The starting design is a 124-residue nanobody, modelled against an ApeI dehydratase-like domain-containing protein from an unclassified Bdellovibrio. Every structure and effect described here comes from computation, with no laboratory measurement behind it.

Target sequence: MIDLAKELSGTYTIRTKSDEALEVEIKPSPAWPYFSGHFPQMPVLPAVAMIDISQHFVQEMMQSKNLLSNISSFRIKNPVAPNDKVLVKIQKELKDQAGVPADTYHVSWVSCEGDKPLADISLQFLEL

Starting nanobody: QVQLQESGGGLVQAGGSLRLSCAASGRTLSLRGMGWFRQAPGKEREFVAAVHSLVDITYYADSVKGRFTISRDNAKNTVFLQMNSLKPEDTAVYYCAGIRYFLNPGGSENYDYWGKGTQVTVSS

Predicted complex (target, then binder):
Amino acid sequence: MIDLAKELSGTYTIRTKSDEALEVEIKPSPAWPYFSGHFPQMPVLPAVAMIDISQHFVQEMMQSKNLLSNISSFRIKNPVAPNDKVLVKIQKELKDQAGVPADTYHVSWVSCEGDKPLADISLQFLEL
Amino acid sequence: QVQLQESGGGLVQAGGSLRLSCAASGRTLSLRGMGWFRQAPGKEREFVAAVHSLVDITYYADSVKGRFTISRDNAKNTVFLQMNSLKPEDTAVYYCAGIRYFLNPGGSENYDYWGKGTQVTVSS
Repeated sequence: MIDLAKELSGTYTIRTKSDEALEVEIKPSPAWPYFSGHFPQMPVLPAVAMIDISQHFVQEMMQSKNLLSNISSFRIKNPVAPNDKVLVKIQKELKDQAGVPADTYHVSWVSCEGDKPLADISLQFLEL
Repeated sequence: QVQLQESGGGLVQAGGSLRLSCAASGRTLSLRGMGWFRQAPGKEREFVAAVHSLVDITYYADSVKGRFTISRDNAKNTVFLQMNSLKPEDTAVYYCAGIRYFLNPGGSENYDYWGKGTQVTVSS
């Protein structure tokens, strides 16, 4: 029912992109469905939105719809409000351990003002 | 496509407990969550509980908080509803449902896949 690509349209600018890294500047829209009911007098971007948005941009970076299979770490450090300017930094993890079954990406959410940390997420994807 | 199959319903005395299971099959990695809804005769389907598929995020209807617990076993693609301290007003058909975006999981209109339902009857 929700089309995330459509909801994100016009809300972000890609700063840098390579095969191993992506930096996206995002301004969360107060119209995003994620803010409905969370919380009426003090809107805060929920953890599930950060997961969905991070997955979206990892999939854009890999140019694939590989499925998110696991979140190996997830830490929210500070709240994100509508119209906050945030920088989402994605780094592909280098495989230097035997037996890693999926591609792993580290995602940092940072405030554009003062480089305040907002969240850190490690995502694992299965190849299809 | 995702298929959902509930089990564990039955008849129980007030104050008793039941555990419902929902087994998911098919493209289960496309789901971001699973939930339980219930519908009593002549009433609208209402939200009971939901759990995110990858992180420990759960939601409960006020009427069941403290009595019901939702949990998941991702290795088995199964979600459970442990129902304790059951009351006659908990009598309903319980439906398992799957959601692709874990957004407003209390709204039944946001769920893409539904099970057939399992009857829970709580006698006074």

Residues are numbered sequentially along each chain, without an antibody numbering scheme, and all mutations are in the nanobody.

All three binding loops meet the target. In CDR1, L29 rests on target strand residues L67 and S69, while R32 lies against target L68 and hydrogen-bonds to target Q55. In CDR2, H52, L54 and V55 cover a hydrophobic patch formed by the target's V48, I51, L68 and I71. In CDR3, Y101 meets target I2, L4 and D52, F102 sits on target V48, and L103 reaches target P33 and Y34.

Each mutant is compared with the parent sequence, the best design up to that point.

## Mutant 1: R32G

R32G, in CDR1, has a strongly negative predicted effect. Glycine has no side chain to replace arginine's hydrogen bond to target Q55 or its contact with target L68, and the mutant has no reliable placement on the target. Losing that polar link and the packing around it is a plausible cause.

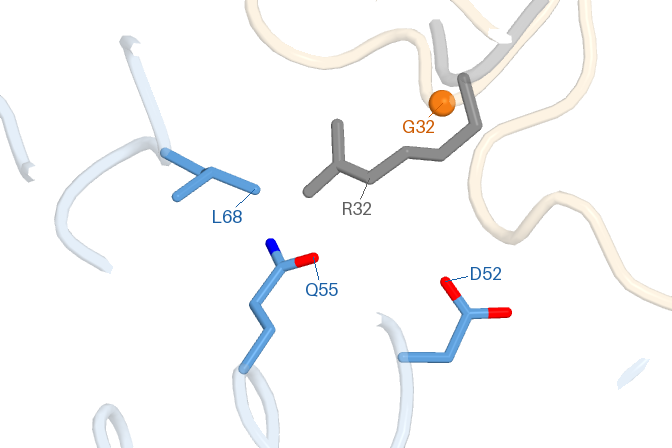
R32G near target D52, Q55 and L68, with the old side chain in gray, the new residue in orange and the target's residues in blue. Dashes in these pictures mark polar contacts in a single prediction; some don't hold up in repeat predictions, and the text doesn't count them.

## Mutant 2: L29W

For L29W, also in CDR1, the predicted effect is sharply negative. Leucine fits against target L67 and S69, whereas the tryptophan version yields no dependable pose. The large, rigid indole may be too much for this spot on the strand.

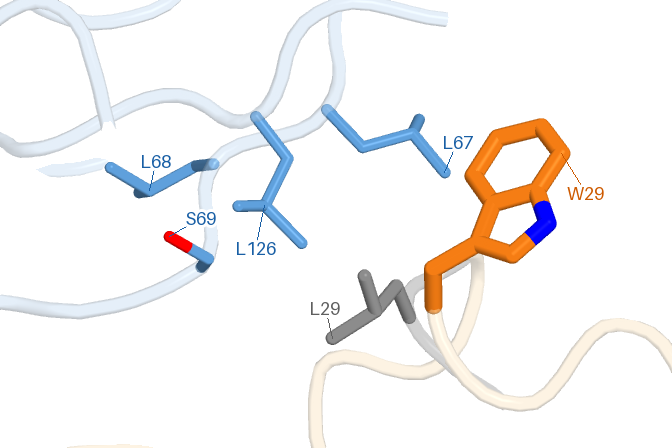
L29W laid onto the parent's pose, with target L67, L68, S69 and L126.

## Mutant 3: D112Y

The CDR3 mutation D112Y is predicted to be essentially neutral. Aspartate only grazes target M1, and tyrosine makes fuller contact with it. Covering this residue at the tip of the target chain apparently adds little, so the parent sequence stays.

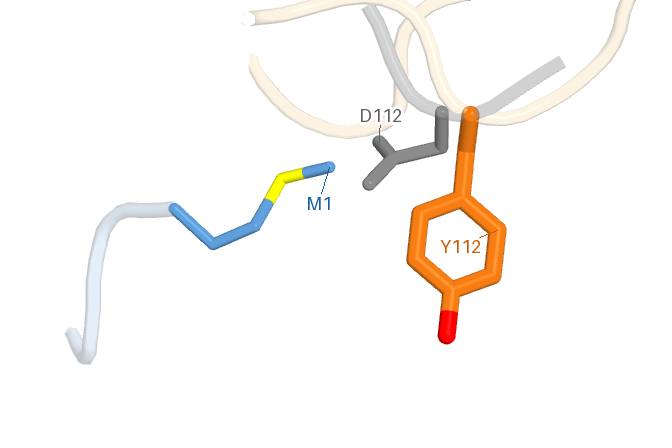
D112Y beside target M1.

## Mutant 4: N104L

Making N104L in CDR3 has a negative predicted effect. Asparagine just brushes target P33 and S36, yet with leucine the complex cannot be placed with confidence. Such light contacts do not explain the result, though a polar residue may better suit the loop's shape or its exposure to water.

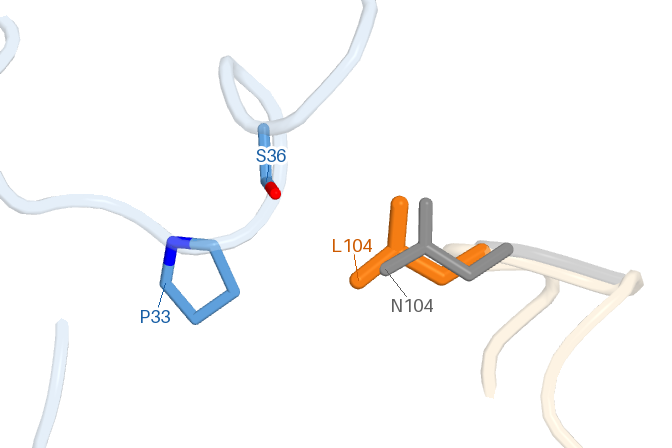
N104L with target P33 and S36.

## Mutant 5: N110Y and D112R

Together, the CDR3 mutations N110Y and D112R have a strongly positive predicted effect. Both original residues only skim target M1. Now Y110 lays its ring against target I2 and P33, a good match for their nonpolar surfaces, and R112 rests on M1.

Elsewhere, the nanobody's R32 gains a hydrogen bond to the backbone of target L68, its F102 backbone bonds to target D52, and its I57 reaches target V48. Contacts from V55 to target I71 and from Y101 to target I2 are lost. The interface seems to settle differently as a whole, and neither mutation can be credited alone. Both are carried into the new parent sequence.

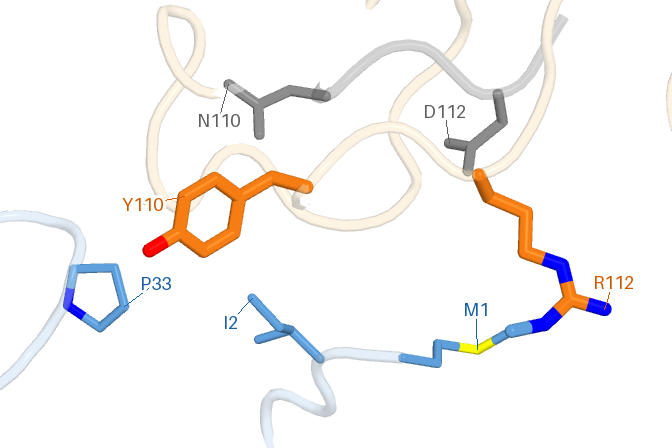
N110Y and D112R with target M1, I2 and P33.

## Mutant 6: Y59L and Y101I

Pairing Y59L in CDR2 with Y101I in CDR3 gives a large negative predicted effect. In the parent, Y59 is only at the fringe of target V48, while Y101 lies against target L4 and D52. With both rings gone, no convincing pose emerges. Y101 has more contact to lose, but the pair cannot be separated here.

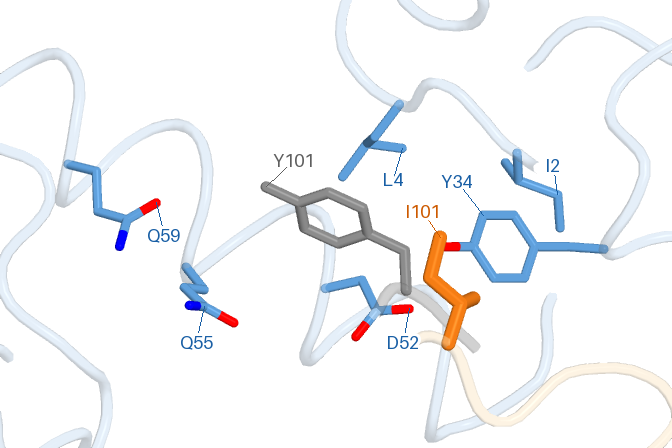
Y101I among target I2, L4, Y34, D52, Q55 and Q59.

## Mutant 7: R32K and Y59F

The predicted effect of R32K with Y59F is strongly negative. Both are conservative swaps, yet the nanobody's position becomes uncertain. Lysine keeps the charge but lacks arginine's broad guanidinium group, which may be needed to bridge target Q55 and the L68 backbone. Removing the hydroxyl from Y59, near target V48, could also contribute.

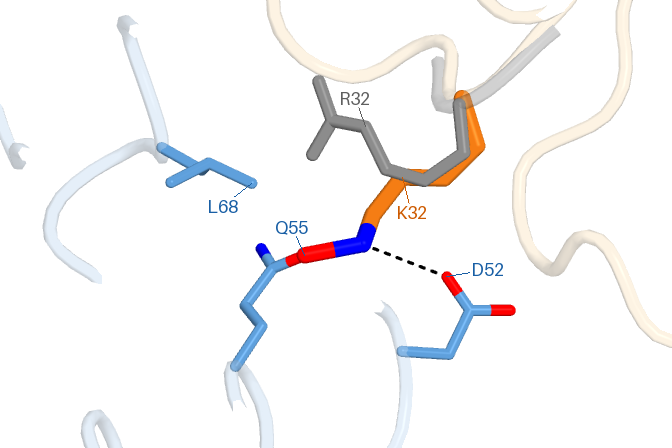
R32K with target D52, Q55 and L68.

## Mutant 8: L103I and R112K

With L103I and R112K, both in CDR3, the predicted effect is heavily negative. I103 still touches target I2, P33 and Y34, and K112 still meets target M1, but the backbone-to-backbone hydrogen bond between nanobody residue 103 and target Y34 disappears.

The nanobody also loses R32's bond to the target L68 backbone, I57's contact with target V48 and Y110's with target P33, although V55 regains target I71. Isoleucine branches close to the backbone and may shift the loop, but the lysine could share responsibility.

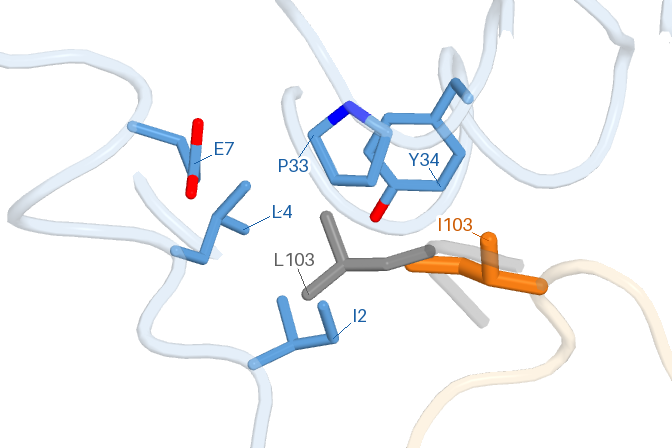
L103I with target I2, L4, E7, P33 and Y34.

## Mutant 9: S30L

S30L, in CDR1, has a positive predicted effect. Leucine, like serine before it, makes only glancing contact with target L67. The gains appear in CDR2, where L54 adds target S69 and N70 and V55 recovers target I71. The benefit may therefore be indirect, through how the loops sit along the target strand. S30L joins the parent sequence.

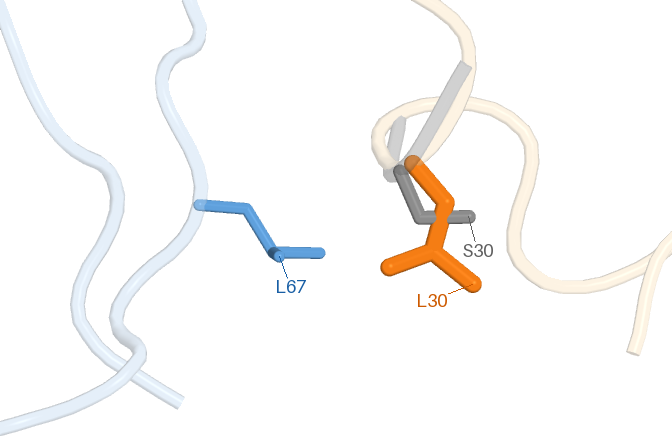
S30L next to target L67.

## Mutant 10: S53R and Y101L

Combining S53R in CDR2 with Y101L in CDR3 produces a strongly negative predicted effect. S53 has no consistent contact with the target, whereas Y101 covers target L4 and D52. The mutant finds no trustworthy pose, which could reflect the missing ring, the added bulk and charge of arginine, or both.

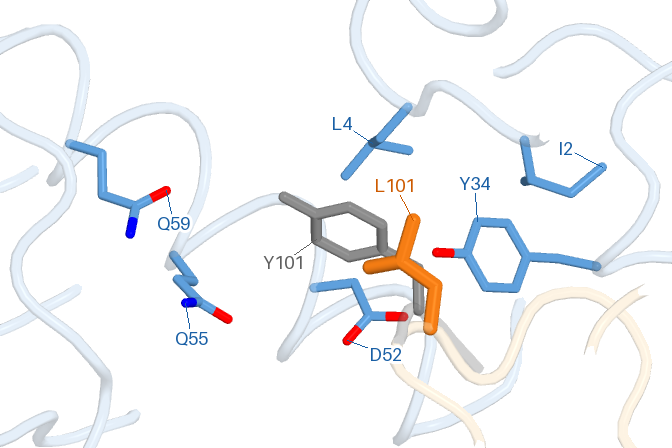
Y101L with target I2, L4, Y34, D52, Q55 and Q59.

## Mutant 11: Y101L and F102H

For the CDR3 neighbors Y101L and F102H, the predicted effect is large and negative. In the parent, Y101 meets target L4 and D52, while F102 covers target V48 and bonds to D52 through its backbone. The mutant's docking is unresolved. Histidine could in principle keep that backbone bond, but its smaller, polar ring is a poorer partner for valine.

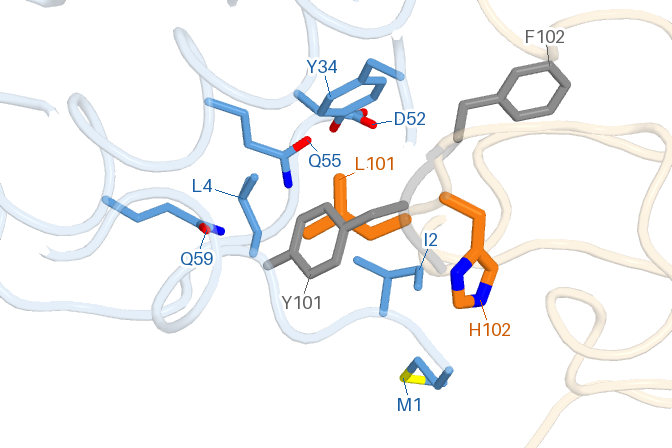
F102H and Y101L with target M1, I2, L4, Y34, D52, Q55 and Q59.

## Mutant 12: R32L and S53R

R32L plus S53R comes out strongly negative in the prediction. Leucine cannot make arginine's hydrogen bonds and only grazes target D52, Q55 and L68. The new R53 bonds to the target L68 backbone instead, but the link to Q55 is not replaced, and the nanobody's H52 loses target I51. An arginine from another loop does not appear to stand in for R32.

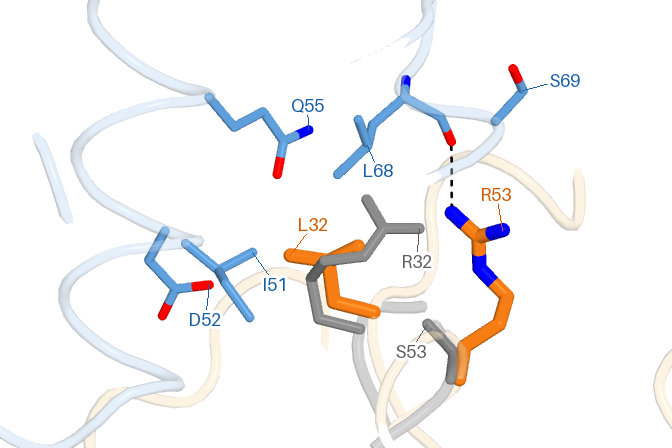
R32L and S53R with target I51, D52, Q55, L68 and S69.

## Mutant 13: Y101L

On its own, Y101L has a large negative predicted effect. Leucine keeps contact with target D52 but trades target L4 for I2. Farther away, R32 loses its bond to the target L68 backbone, H52 loses target I51, and L54 loses target S69. Tyrosine's longer, flat side chain seems to help seat the whole nanobody. This mutation could by itself account for mutants 10 and 11, and the result fits the one containing Y101I.

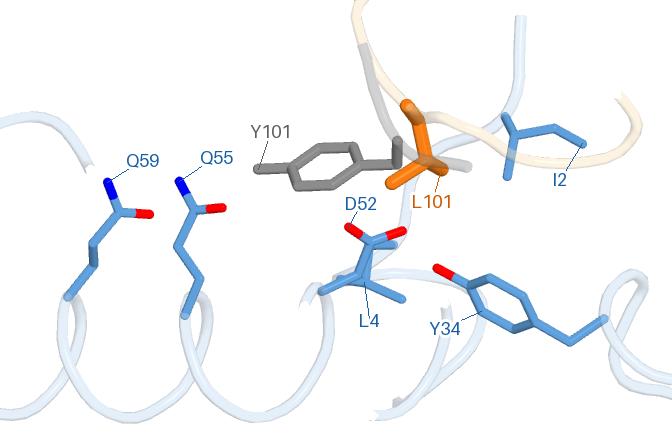
Y101L surrounded by target I2, L4, Y34, D52, Q55 and Q59.

## Mutant 14: R32L and F102H

When R32L accompanies F102H, the predicted effect is strongly negative. No well-defined pose remains. The pair removes the side chain that bonds to target Q55 and L68 and puts a polar ring where phenylalanine covered target V48, so either change could be responsible.

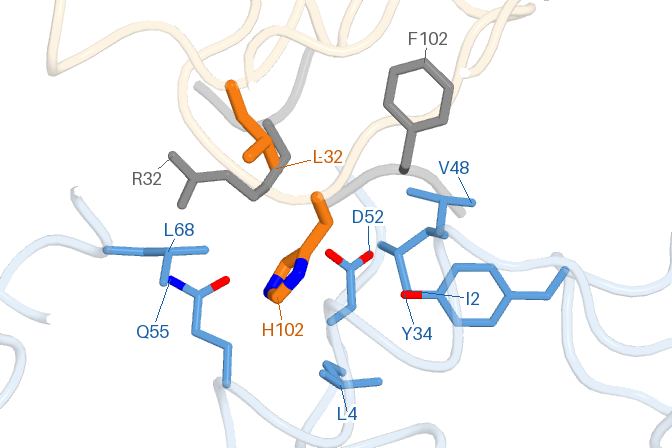
F102H and R32L with target I2, L4, Y34, V48, D52, Q55 and L68.

## Mutant 15: R32L and I99Q

R32L with the CDR3 mutation I99Q also gives a large negative predicted effect. L32 stays against target L68 but forms no hydrogen bonds, and neither residue at position 99 steadily contacts the target. In CDR1, L29 shifts from target S69 toward L126, and L30 settles onto target L67. In CDR3, L103 loses target P33. Nonpolar contact seems a poor substitute for R32's bonds, although I99Q might also disturb the loop from within.

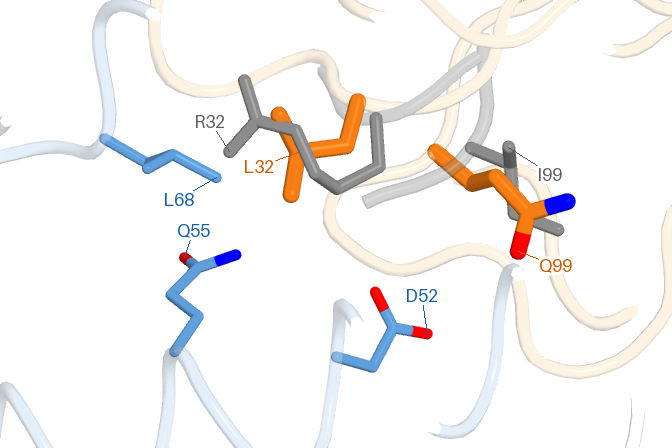
R32L and I99Q with target D52, Q55 and L68.

## Mutant 16: F102H and G107V

The predicted effect is steeply negative for F102H with G107V, both in CDR3. The model offers no secure placement. Histidine may weaken the contact with target V48. G107 has no lasting target contact, but valine there could restrict a bend that glycine allows.

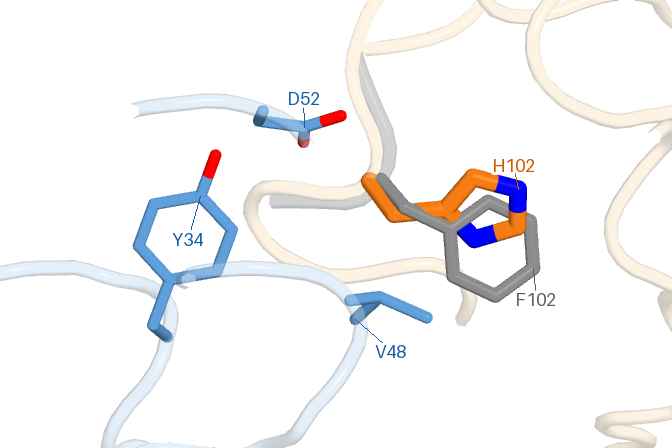
F102H with target Y34, V48 and D52.

## Mutant 17: I99Q and F102H

I99Q and F102H together have a strongly negative predicted effect. I99 makes no regular target contact, F102 normally meets target V48 and D52, and the mutant's pose is again uncertain. Every mutant containing F102H shares that uncertainty, while I99Q still allowed a pose in mutant 15. This points toward the histidine, though it is never tested alone.

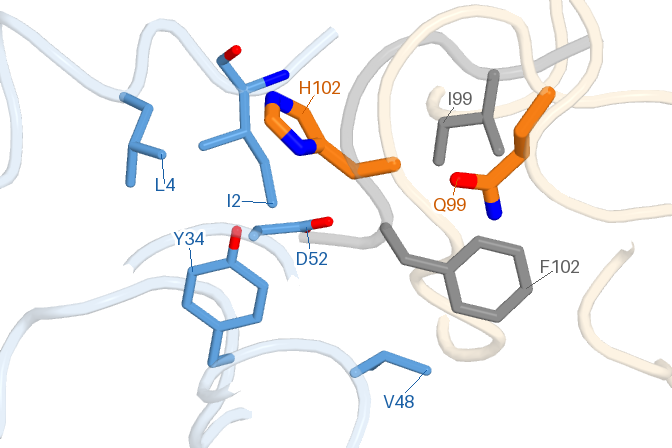
F102H and I99Q with target I2, L4, Y34, V48 and D52.

## What this target wants

The best design is mutant 9, which carries S30L, N110Y and D112R. It is predicted to be far better than the start, with moderate confidence in its modelled interface.

Final nanobody: QVQLQESGGGLVQAGGSLRLSCAASGRTLLLRGMGWFRQAPGKEREFVAAVHSLVDITYYADSVKGRFTISRDNAKNTVFLQMNSLKPEDTAVYYCAGIRYFLNPGGSEYYRYWGKGTQVTVSS

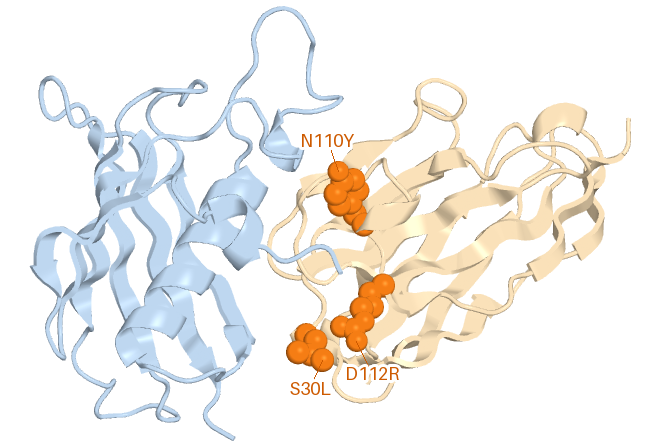
The whole final complex, with the target in pale blue, the nanobody in pale orange and the side chains that differ from the start as orange spheres.

The predictions favor a largely hydrophobic interface held in register by hydrogen bonds. On the nanobody, they favor arginine at 32 to bridge target Q55 and the L68 backbone, tyrosine at 101 against target L4 and D52, and leucine at 29 on the target strand. With less direct evidence, they favor phenylalanine at 102 over target V48 and leucine at 103, whose backbone pairs with target Y34.

In CDR2, H52, L54, V55 and I57 cover the target's V48, I51 and L68 to I71, though no mutant tests them. At the edges, the predictions favor leucine at 30 and the pair Y110 and R112 near the target's N-terminus and P33.

They disfavor tryptophan at 29, glycine at 32, and leucine at 101 or 104. Combinations containing lysine or leucine at 32, isoleucine at 101 or 103, or histidine at 102 also fare poorly. Around this core, even similar-looking side chains are risky substitutes, and the predicted gains come from positions that start with only light contact.